Interviewer: The starting design is an antibody Fv against a bacterial periplasmic or secreted lipoprotein, possibly one domain of it.

Target: MERLRSANGKEVLRKLKKAGFEIVRIKGSAHYLRHPQTKRFTSVHIHGNKDIPVSLLHKIIVHQAGLKIKDFNEL

Starting design: VH: QVQLQQSGPELVRPGVSVKISCKGSGYSTNFGRIHWVKQSHAKSLEWIGVFFPYEGNANYNQKFKGRATMTVDKSSSTAYMELARLTSEDSAIYYCARKDDVDDDDVKRYYWGQGTSVTVSS VL: DIVLTQSPASLAVSLGQRATISCRASESLIARGIIFLNWFQQKPGQPPKLLISAFNNLVSGVPARFIGSGSGTDFSLNIHPVEEDDTAMYFCQQILDIPRTFGGGTKLEIK

Computed backbone of the complex, before any changes:
């Protein structure tokens, strides 16, 4: 079973943009994104270079963004 | 100094195609998504579509699907939009626009090309 | 397609006064408390320039006298005080749905 590769907030943001998401709001460190075709929302907090805890990363990528783990890792 | 430089004016006959280029310079060579916009002489703006360089796909406005083709040459940092089967209604200024794809949105803007005038005359 | 109707088509405003430009959408531009409307300025002979992103987020370098307001389907761009450099066409744009669409534009002149 493929596992999510570790990533910090900036890396996740870059990958989400590559996947077609657009930033629609920034509030403090929180970056909110929406995919204009799927209409899904997700958010990423940018806190330096620290990796996002794996459970939160899974929520951001799989549950909210609706991306497959393999596709996210390959971005 | 970020710049998008578009190809020069086109004067063409009806029924032919035109291919407009949009070359980026003055910052990171990373490719963000590229939008194309038509502005008619009535000043109205129409969104043609967006190209996603990393995915290699595009979302077209249905009005232009089948006639417009957007591509990117990453080695030259140049985006292209080709519009086929031109009529007088296609006479307009065509703009490319892209966002610098550096990770910090607070310091980035959309950058627009200077526009390419296309005149279709019989 | 979401239709944006701007009014007025043109207006002339005295230096230092307030200009108000209206944009009405054919359907709500709100999703999850976010308003999916941009404002652009286009000076004569130049490409459009983004002024306000997603309702009232000023783009870097844009003066604070440009203020977006409204909700649901009714939006406005307020410019106060109006300065000589503000002579331009102004367009609203919705980014909620594909295709992205623009309002018809409003010409602002300083008299």
């Amino acid at each position: 079973m493929e596992r999510l590769r570790s990533a910090n907030g900036k890396e996740v943001l870059r990958k989400l943009k590559k996947a077609g998401f657009e930033i629609v709001r920034i509030k403090g460190s929180a970056h909110y994104l929406r995919h204009p075709q799927t209409k899904r929302f997700t958010s990423v907090h940018i806190h330096g270079n620290k990796d996002i805890p794996v459970s939160l990363l899974h929520k951001i990528i799989v549950h909210q963004a609706g991306l497959k783990i393999k596709d996210f890792n390959e971005l | 100094q970020v710049q998008l430089q578009q190809s020069g004016p086109e004067l063409v006959r009806p029924g032919v195609s035109v291919k407009i280029s949009c070359k980026g310079s003055g910052y990171s060579t990373n490719f963000g998504r590229i939008h194309w916009v038509k502005q008619s002489h009535a000043k109205s703006l129409e969104w043609i579509g967006v190209f996603f360089p990393y995915e290699g796909n595009a979302n077209y406005n249905q009005k232009f699907k089948g006639r417009a083709t957007m591509t990117v040459d990453k080695s030259s940092s140049t985006a292209y939009m080709e519009l086929a089967r031109l009529t007088s209604e296609d006479s307009a200024i065509y703009y490319c626009a892209r966002k610098d794809d550096v990770d910090d949105d607070d310091v980035k803007r959309y950058y627009w090309g200077q526009g390419t005038s296309v005149t279709v005359s019989s | 397609d979401i239709v944006l109707t701007q009014s007025p088509a043109s207006l002339a405003v005295s230096l230092g006064q307030r200009a108000t430009i209206s944009c009405r959408a054919s359907e709500s531009l709100i999703a999850r408390g976010i308003i999916f409307l941009n404002w652009f300025q286009q000076k004569p002979g130049q490409p459009p320039k983004l002024l306000i992103s997603a309702f009232n987020n000023l783009v870097s370098g844009v003066p604070a006298r440009f203020i977006g307001s409204g909700s649901g389907t009714d939006f406005s761009l307020n410019i106060h005080p109006v300065e000589e450099d503000d002579t331009a066409m102004y367009f609203c744009q919705q980014i909620l749905d594909i295709p992205r669409t623009f309002g018809g534009g409003t010409k602002l002149e300083i008299k």

How does it sit?

Designer: Numbering sequentially along each chain, VH meets the target's K17, K18, E22 and Q37, while VL covers strand residues V24, R25, R34 and F41. All structures and binding effects here are computed, with nothing measured.

Interviewer: The first trial is VL D97E, in CDR-L3, where the aspartate forms a salt bridge with the target's K39.

Designer: Predicted affinity is essentially unchanged, so the starting design remains the working design. The longer glutamate only grazes K39, suggesting the bridge contributes little.

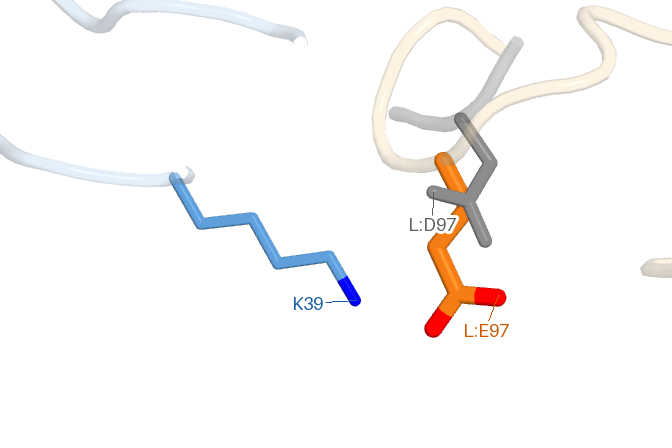
VL D97E by the target's K39, with the old side chain gray, the new orange and target residues blue. Only one of the repeated predictions is pictured each time, with dashes for its possible hydrogen bonds; the text goes by what most predictions agree on, which may be fewer bonds.

Interviewer: And VL G33Y? This CDR-L1 glycine's backbone hydrogen-bonds to the target's R25.

Designer: Predicted binding holds level, and glycine stays. Tyrosine finds no lasting partner, but VH Y54 gains contacts with the target's E74 and L75, perhaps compensating.

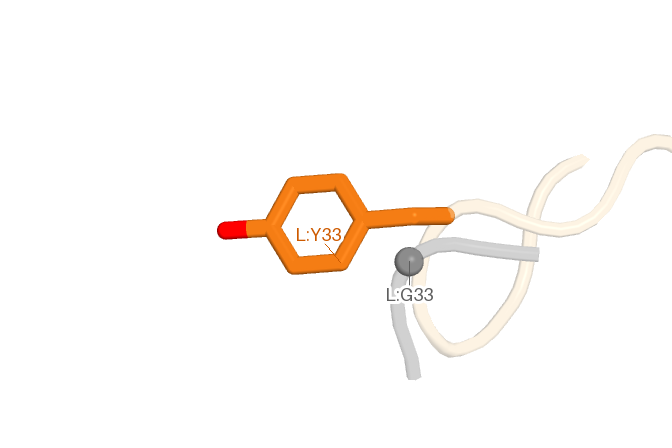
VL G33Y, with no target residue close enough to draw.

Interviewer: What about VH D101S, in CDR-H3, where the aspartate brushes the target's K17?

Designer: It is predicted to improve binding and enters the working design. Serine makes no persistent contact, so the contacts don't explain the gain.

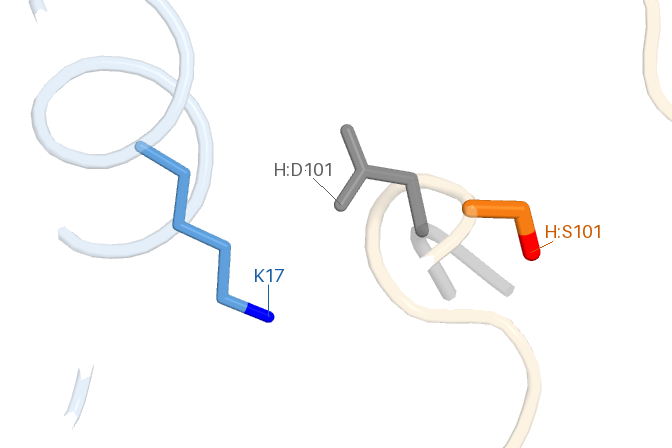
VH D101S near the target's K17.

Interviewer: Next is VH Y54S/VL G33A. The CDR-H2 tyrosine touches the target's K18, E74 and L75, and the glycine bonds to R25.

Designer: Predicted affinity decreases, and both are dropped. The complex cannot be placed reliably. Since VL position 33 tolerated tyrosine, I suspect the lost VH ring, though neither replacement is isolated.

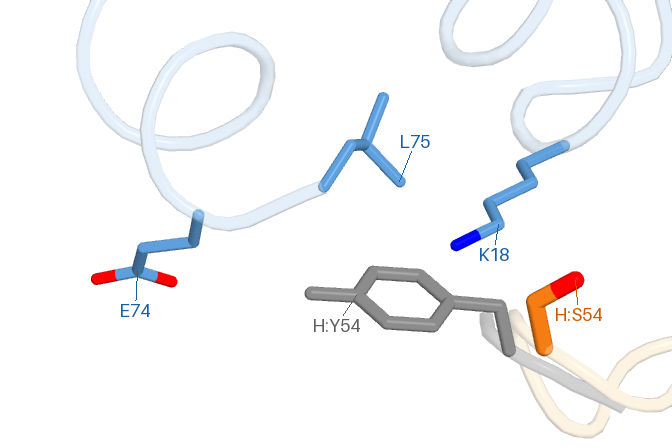
VH Y54S with the target's K18, E74 and L75.

Interviewer: Then VH R33Q/K108N. The CDR-H1 arginine forms a salt bridge with the target's E22 and bonds to the backbone of K17, G20 and F21. The CDR-H3 lysine grazes I26.

Designer: Together they are predicted to improve binding, and both are kept. Q33 hydrogen-bonds to G20 and E22, and N108 to I23's backbone. VH F52 settles against H35, P36 and Q37, while VH Y54 loses K18 and VH N59 its bond to Q37. Shorter, neutral side chains may suit this lysine-rich surface, but the credit can't be divided.

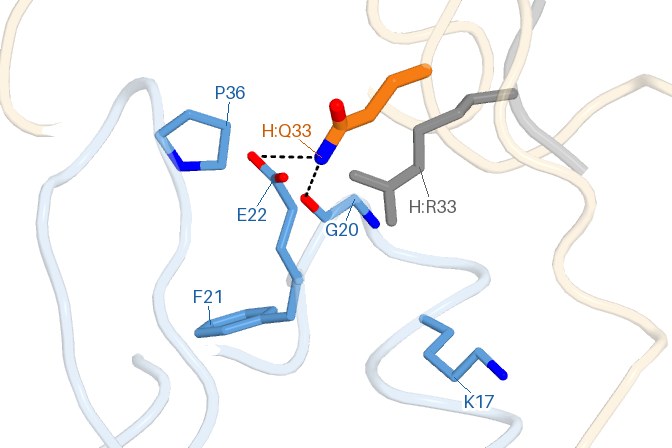
VH R33Q among the target's K17, G20, F21 and E22.

Interviewer: How does VH G32D fare? The glycine shares a backbone hydrogen bond with the target's K18.

Designer: Predicted affinity decreases sharply, so glycine stays. Aspartate loses that bond and merely skims K17, and VH F52 loses its contacts. There is probably little room for a side chain against this helix.

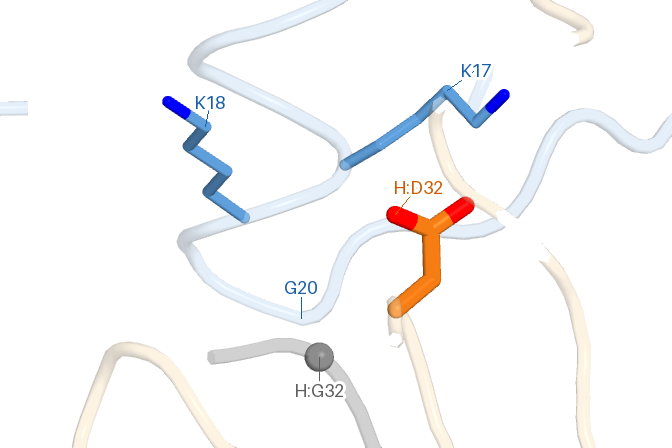
VH G32D beside the target's K17, K18 and G20.

Interviewer: And VH Y54F, where the tyrosine now rests against the target's D71 and L75?

Designer: Predicted affinity increases, and it joins the working design. Phenylalanine keeps both contacts, and VH N108 now nestles against I23. The ring likely does the work, while the hydroxyl may be costly to bury.

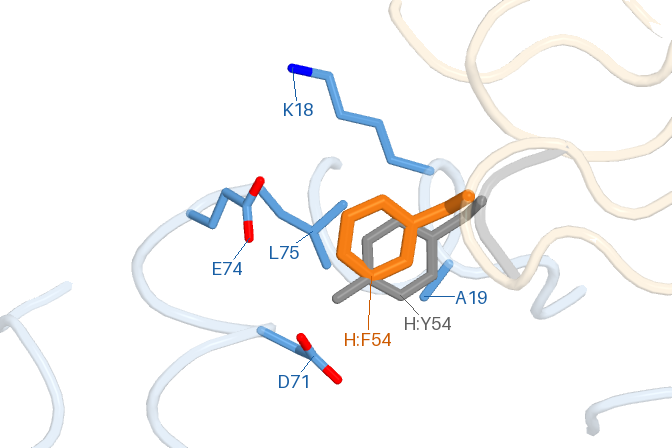
VH Y54F with the target's D71, E74 and L75.

Interviewer: What of VH Q33Y/VL F36S? The glutamine meets the target's G20 and E22, and the CDR-L1 phenylalanine covers V24, R34 and F41.

Designer: The pair is predicted to impair binding severely and is discarded. No dependable arrangement emerges. Tyrosine may crowd G20, serine may leave a hydrophobic patch uncovered, or both.

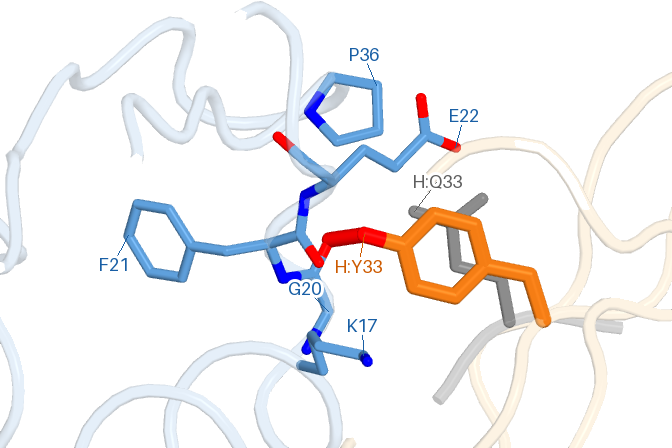
VH Q33Y by the target's G20, E22 and P36.

Interviewer: Now VH N59D/VL I34E. The CDR-H2 asparagine touches the target's Q37, and the CDR-L1 isoleucine lies against V24, R25 and F41.

Designer: There is a large decrease in predicted affinity, so neither is kept. D59 hydrogen-bonds to Q37 and E34 forms a salt bridge with R25, yet E34 loses F41 and VL R100 loses its bridge to E22. Burying charge beside V24 may cost more than the new bonds repay, though either replacement could be responsible.

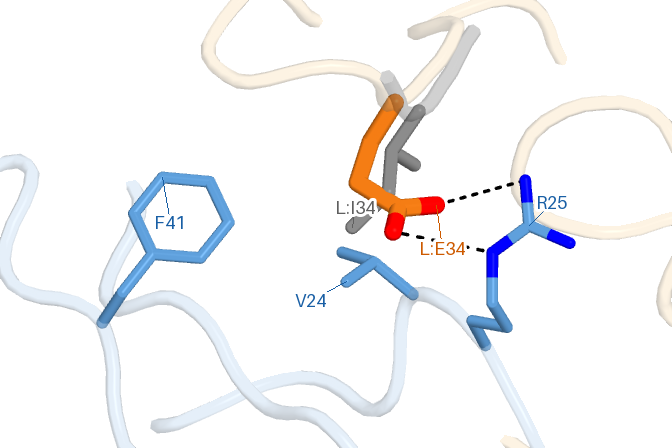
VL I34E with the target's V24, R25 and F41.

Interviewer: And VH D106K, whose CDR-H3 aspartate hydrogen-bonds to the target's H31?

Designer: It is predicted to impair binding, and aspartate stays. Lysine holds onto nothing, and VH N57 and N59 lose Q37. Reversing the charge likely removes a useful acceptor and brings repulsion from a basic target.

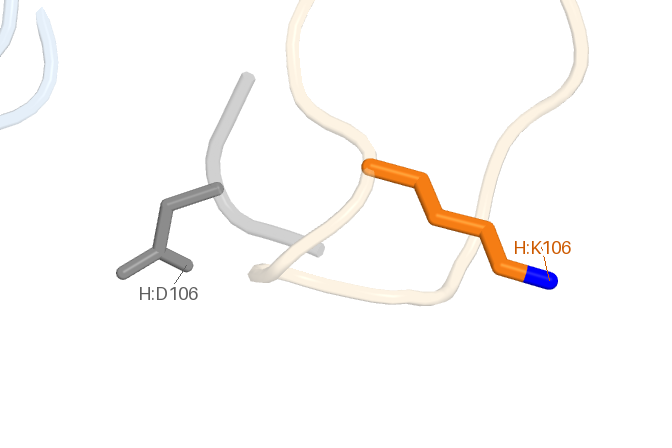
VH D106K, with the old binder laid onto the new pose and no target residue near enough to draw.

Interviewer: Next comes VH S101D/VL F55A. The serine now touches the target's K18, while the CDR-L2 phenylalanine has no regular partner.

Designer: Predicted affinity decreases steeply, and both are dropped. Aspartate only skims R14 and K18, alanine stays out of contact, and VH loses contacts with G20 and Q37. That fits the earlier preference for serine, though alanine may contribute.

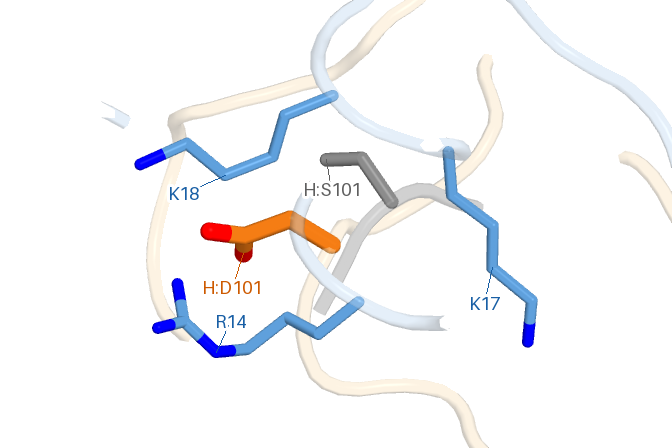
VH S101D near the target's R14, K17 and K18.

Interviewer: What about VL L96A/R100Y, in CDR-L3? The leucine's backbone bonds to the target's R34, and the arginine pairs with E22.

Designer: They are predicted to impair binding greatly, so the working design stands. Neither new residue engages the target, the binder shifts, and VH contacts with Q37 and K18 disappear. One or both originals probably anchor the orientation.

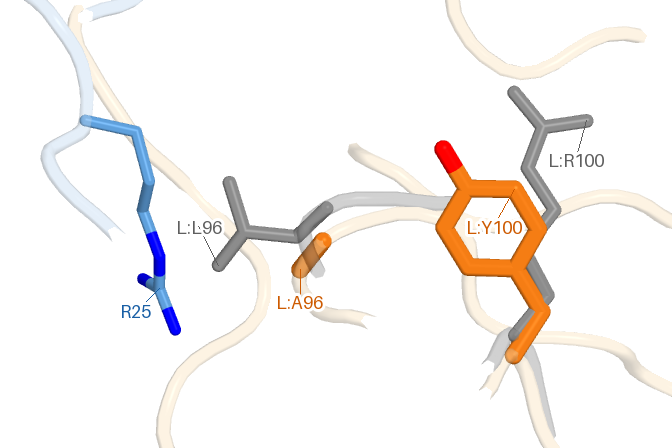
VL L96A/R100Y near the target's R25, with the old binder laid onto the new pose.

Interviewer: Then VH E55F/VL A31E. The CDR-H2 glutamate hydrogen-bonds to the target's H35, and the CDR-L1 alanine brushes F41.

Designer: Predicted affinity increases, and both are carried forward. VH F55 lies against A19, L67 and D71, while VL E31 forms a salt bridge with R34 and rests on F41. VH S101 and N108 lose their contacts. Hydrophobic burial and charge pairing could each explain the gain.

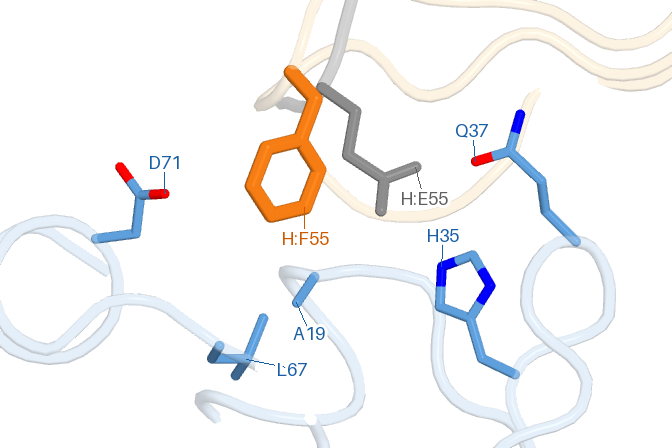
VH E55F among the target's A19, H35, L67 and D71.

Interviewer: And VH V107F/VL F36L? The CDR-H3 valine touches the target's I23, and the phenylalanine covers V24, R34 and F41.

Designer: Predicted binding barely moves, and neither is adopted. F107 still touches I23, and L36 keeps V24 and R34 while VL I34 takes up F41. Both sites seem to accept another hydrophobic shape, unless opposing effects cancel.

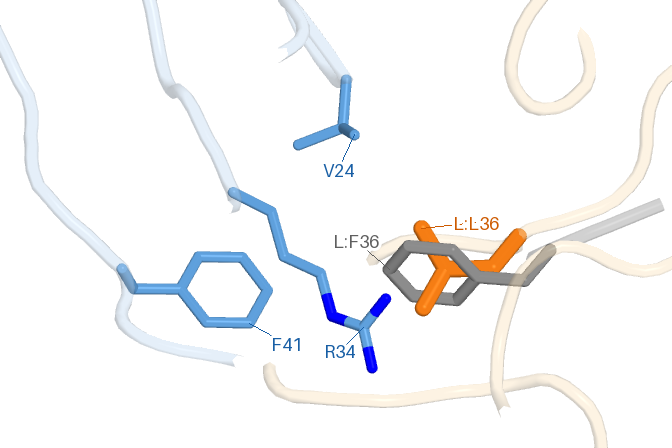
VL F36L with the target's V24, R34 and F41.

Interviewer: What does VL F55I do, given that this phenylalanine makes no sustained target contact?

Designer: It leaves predicted affinity about the same, so phenylalanine stays. Isoleucine reaches the target's I23 and V24, but these added contacts apparently bring little.

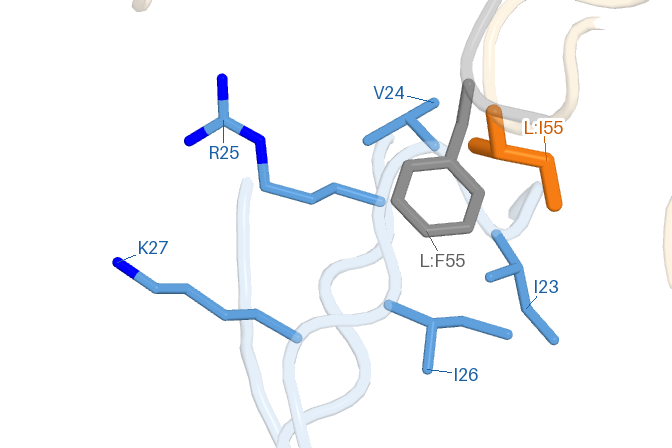
VL F55I beside the target's I23, V24 and R25.

Interviewer: Which design comes out best?

Designer: The one carrying VH R33Q/Y54F/E55F/D101S/K108N and VL A31E. Its predicted affinity is far above the start's, with a confidently modelled interface.

Final design: VH: QVQLQQSGPELVRPGVSVKISCKGSGYSTNFGQIHWVKQSHAKSLEWIGVFFPFFGNANYNQKFKGRATMTVDKSSSTAYMELARLTSEDSAIYYCARKDSVDDDDVNRYYWGQGTSVTVSS VL: DIVLTQSPASLAVSLGQRATISCRASESLIERGIIFLNWFQQKPGQPPKLLISAFNNLVSGVPARFIGSGSGTDFSLNIHPVEEDDTAMYFCQQILDIPRTFGGGTKLEIK

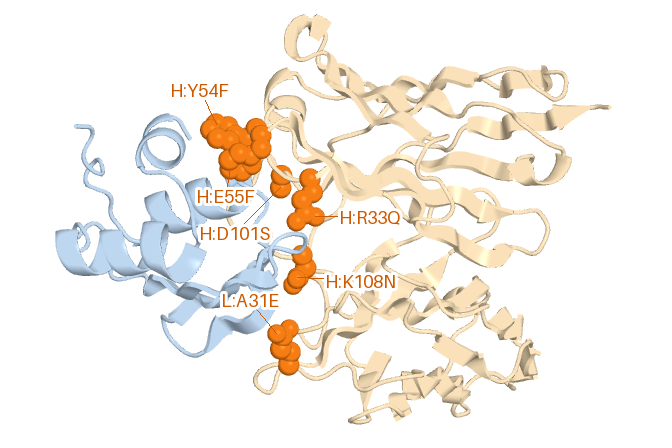
The final complex, target pale blue and binder pale orange, with changed side chains as orange spheres.

Interviewer: So what does this target want?

Designer: The predictions favor hydrophobic cover on two patches. Phenylalanines at VH 54 and 55 cover the target's A19, L67, D71 and L75, while VL I34 and F36 cover the strands around V24 and F41. Between them, VH F52 lies over H35 to Q37.

They also favor glycine at VH 32 against the target's K18, a small neutral residue at VH 101, and aspartate over lysine at VH 106. The preferred design has VH Q33 bonding to G20 and E22, VH K99 and VL R100 pairing with E22, and VL E31 pairing with R34, though these aren't tested singly.

The predictions argue against crowding VH 32 and, less certainly because the replacements come in pairs, against shrinking the aromatic contacts to serine, charging VL 34, or replacing VL L96 and R100 together. A new salt bridge or extra contact does not by itself mean higher predicted affinity.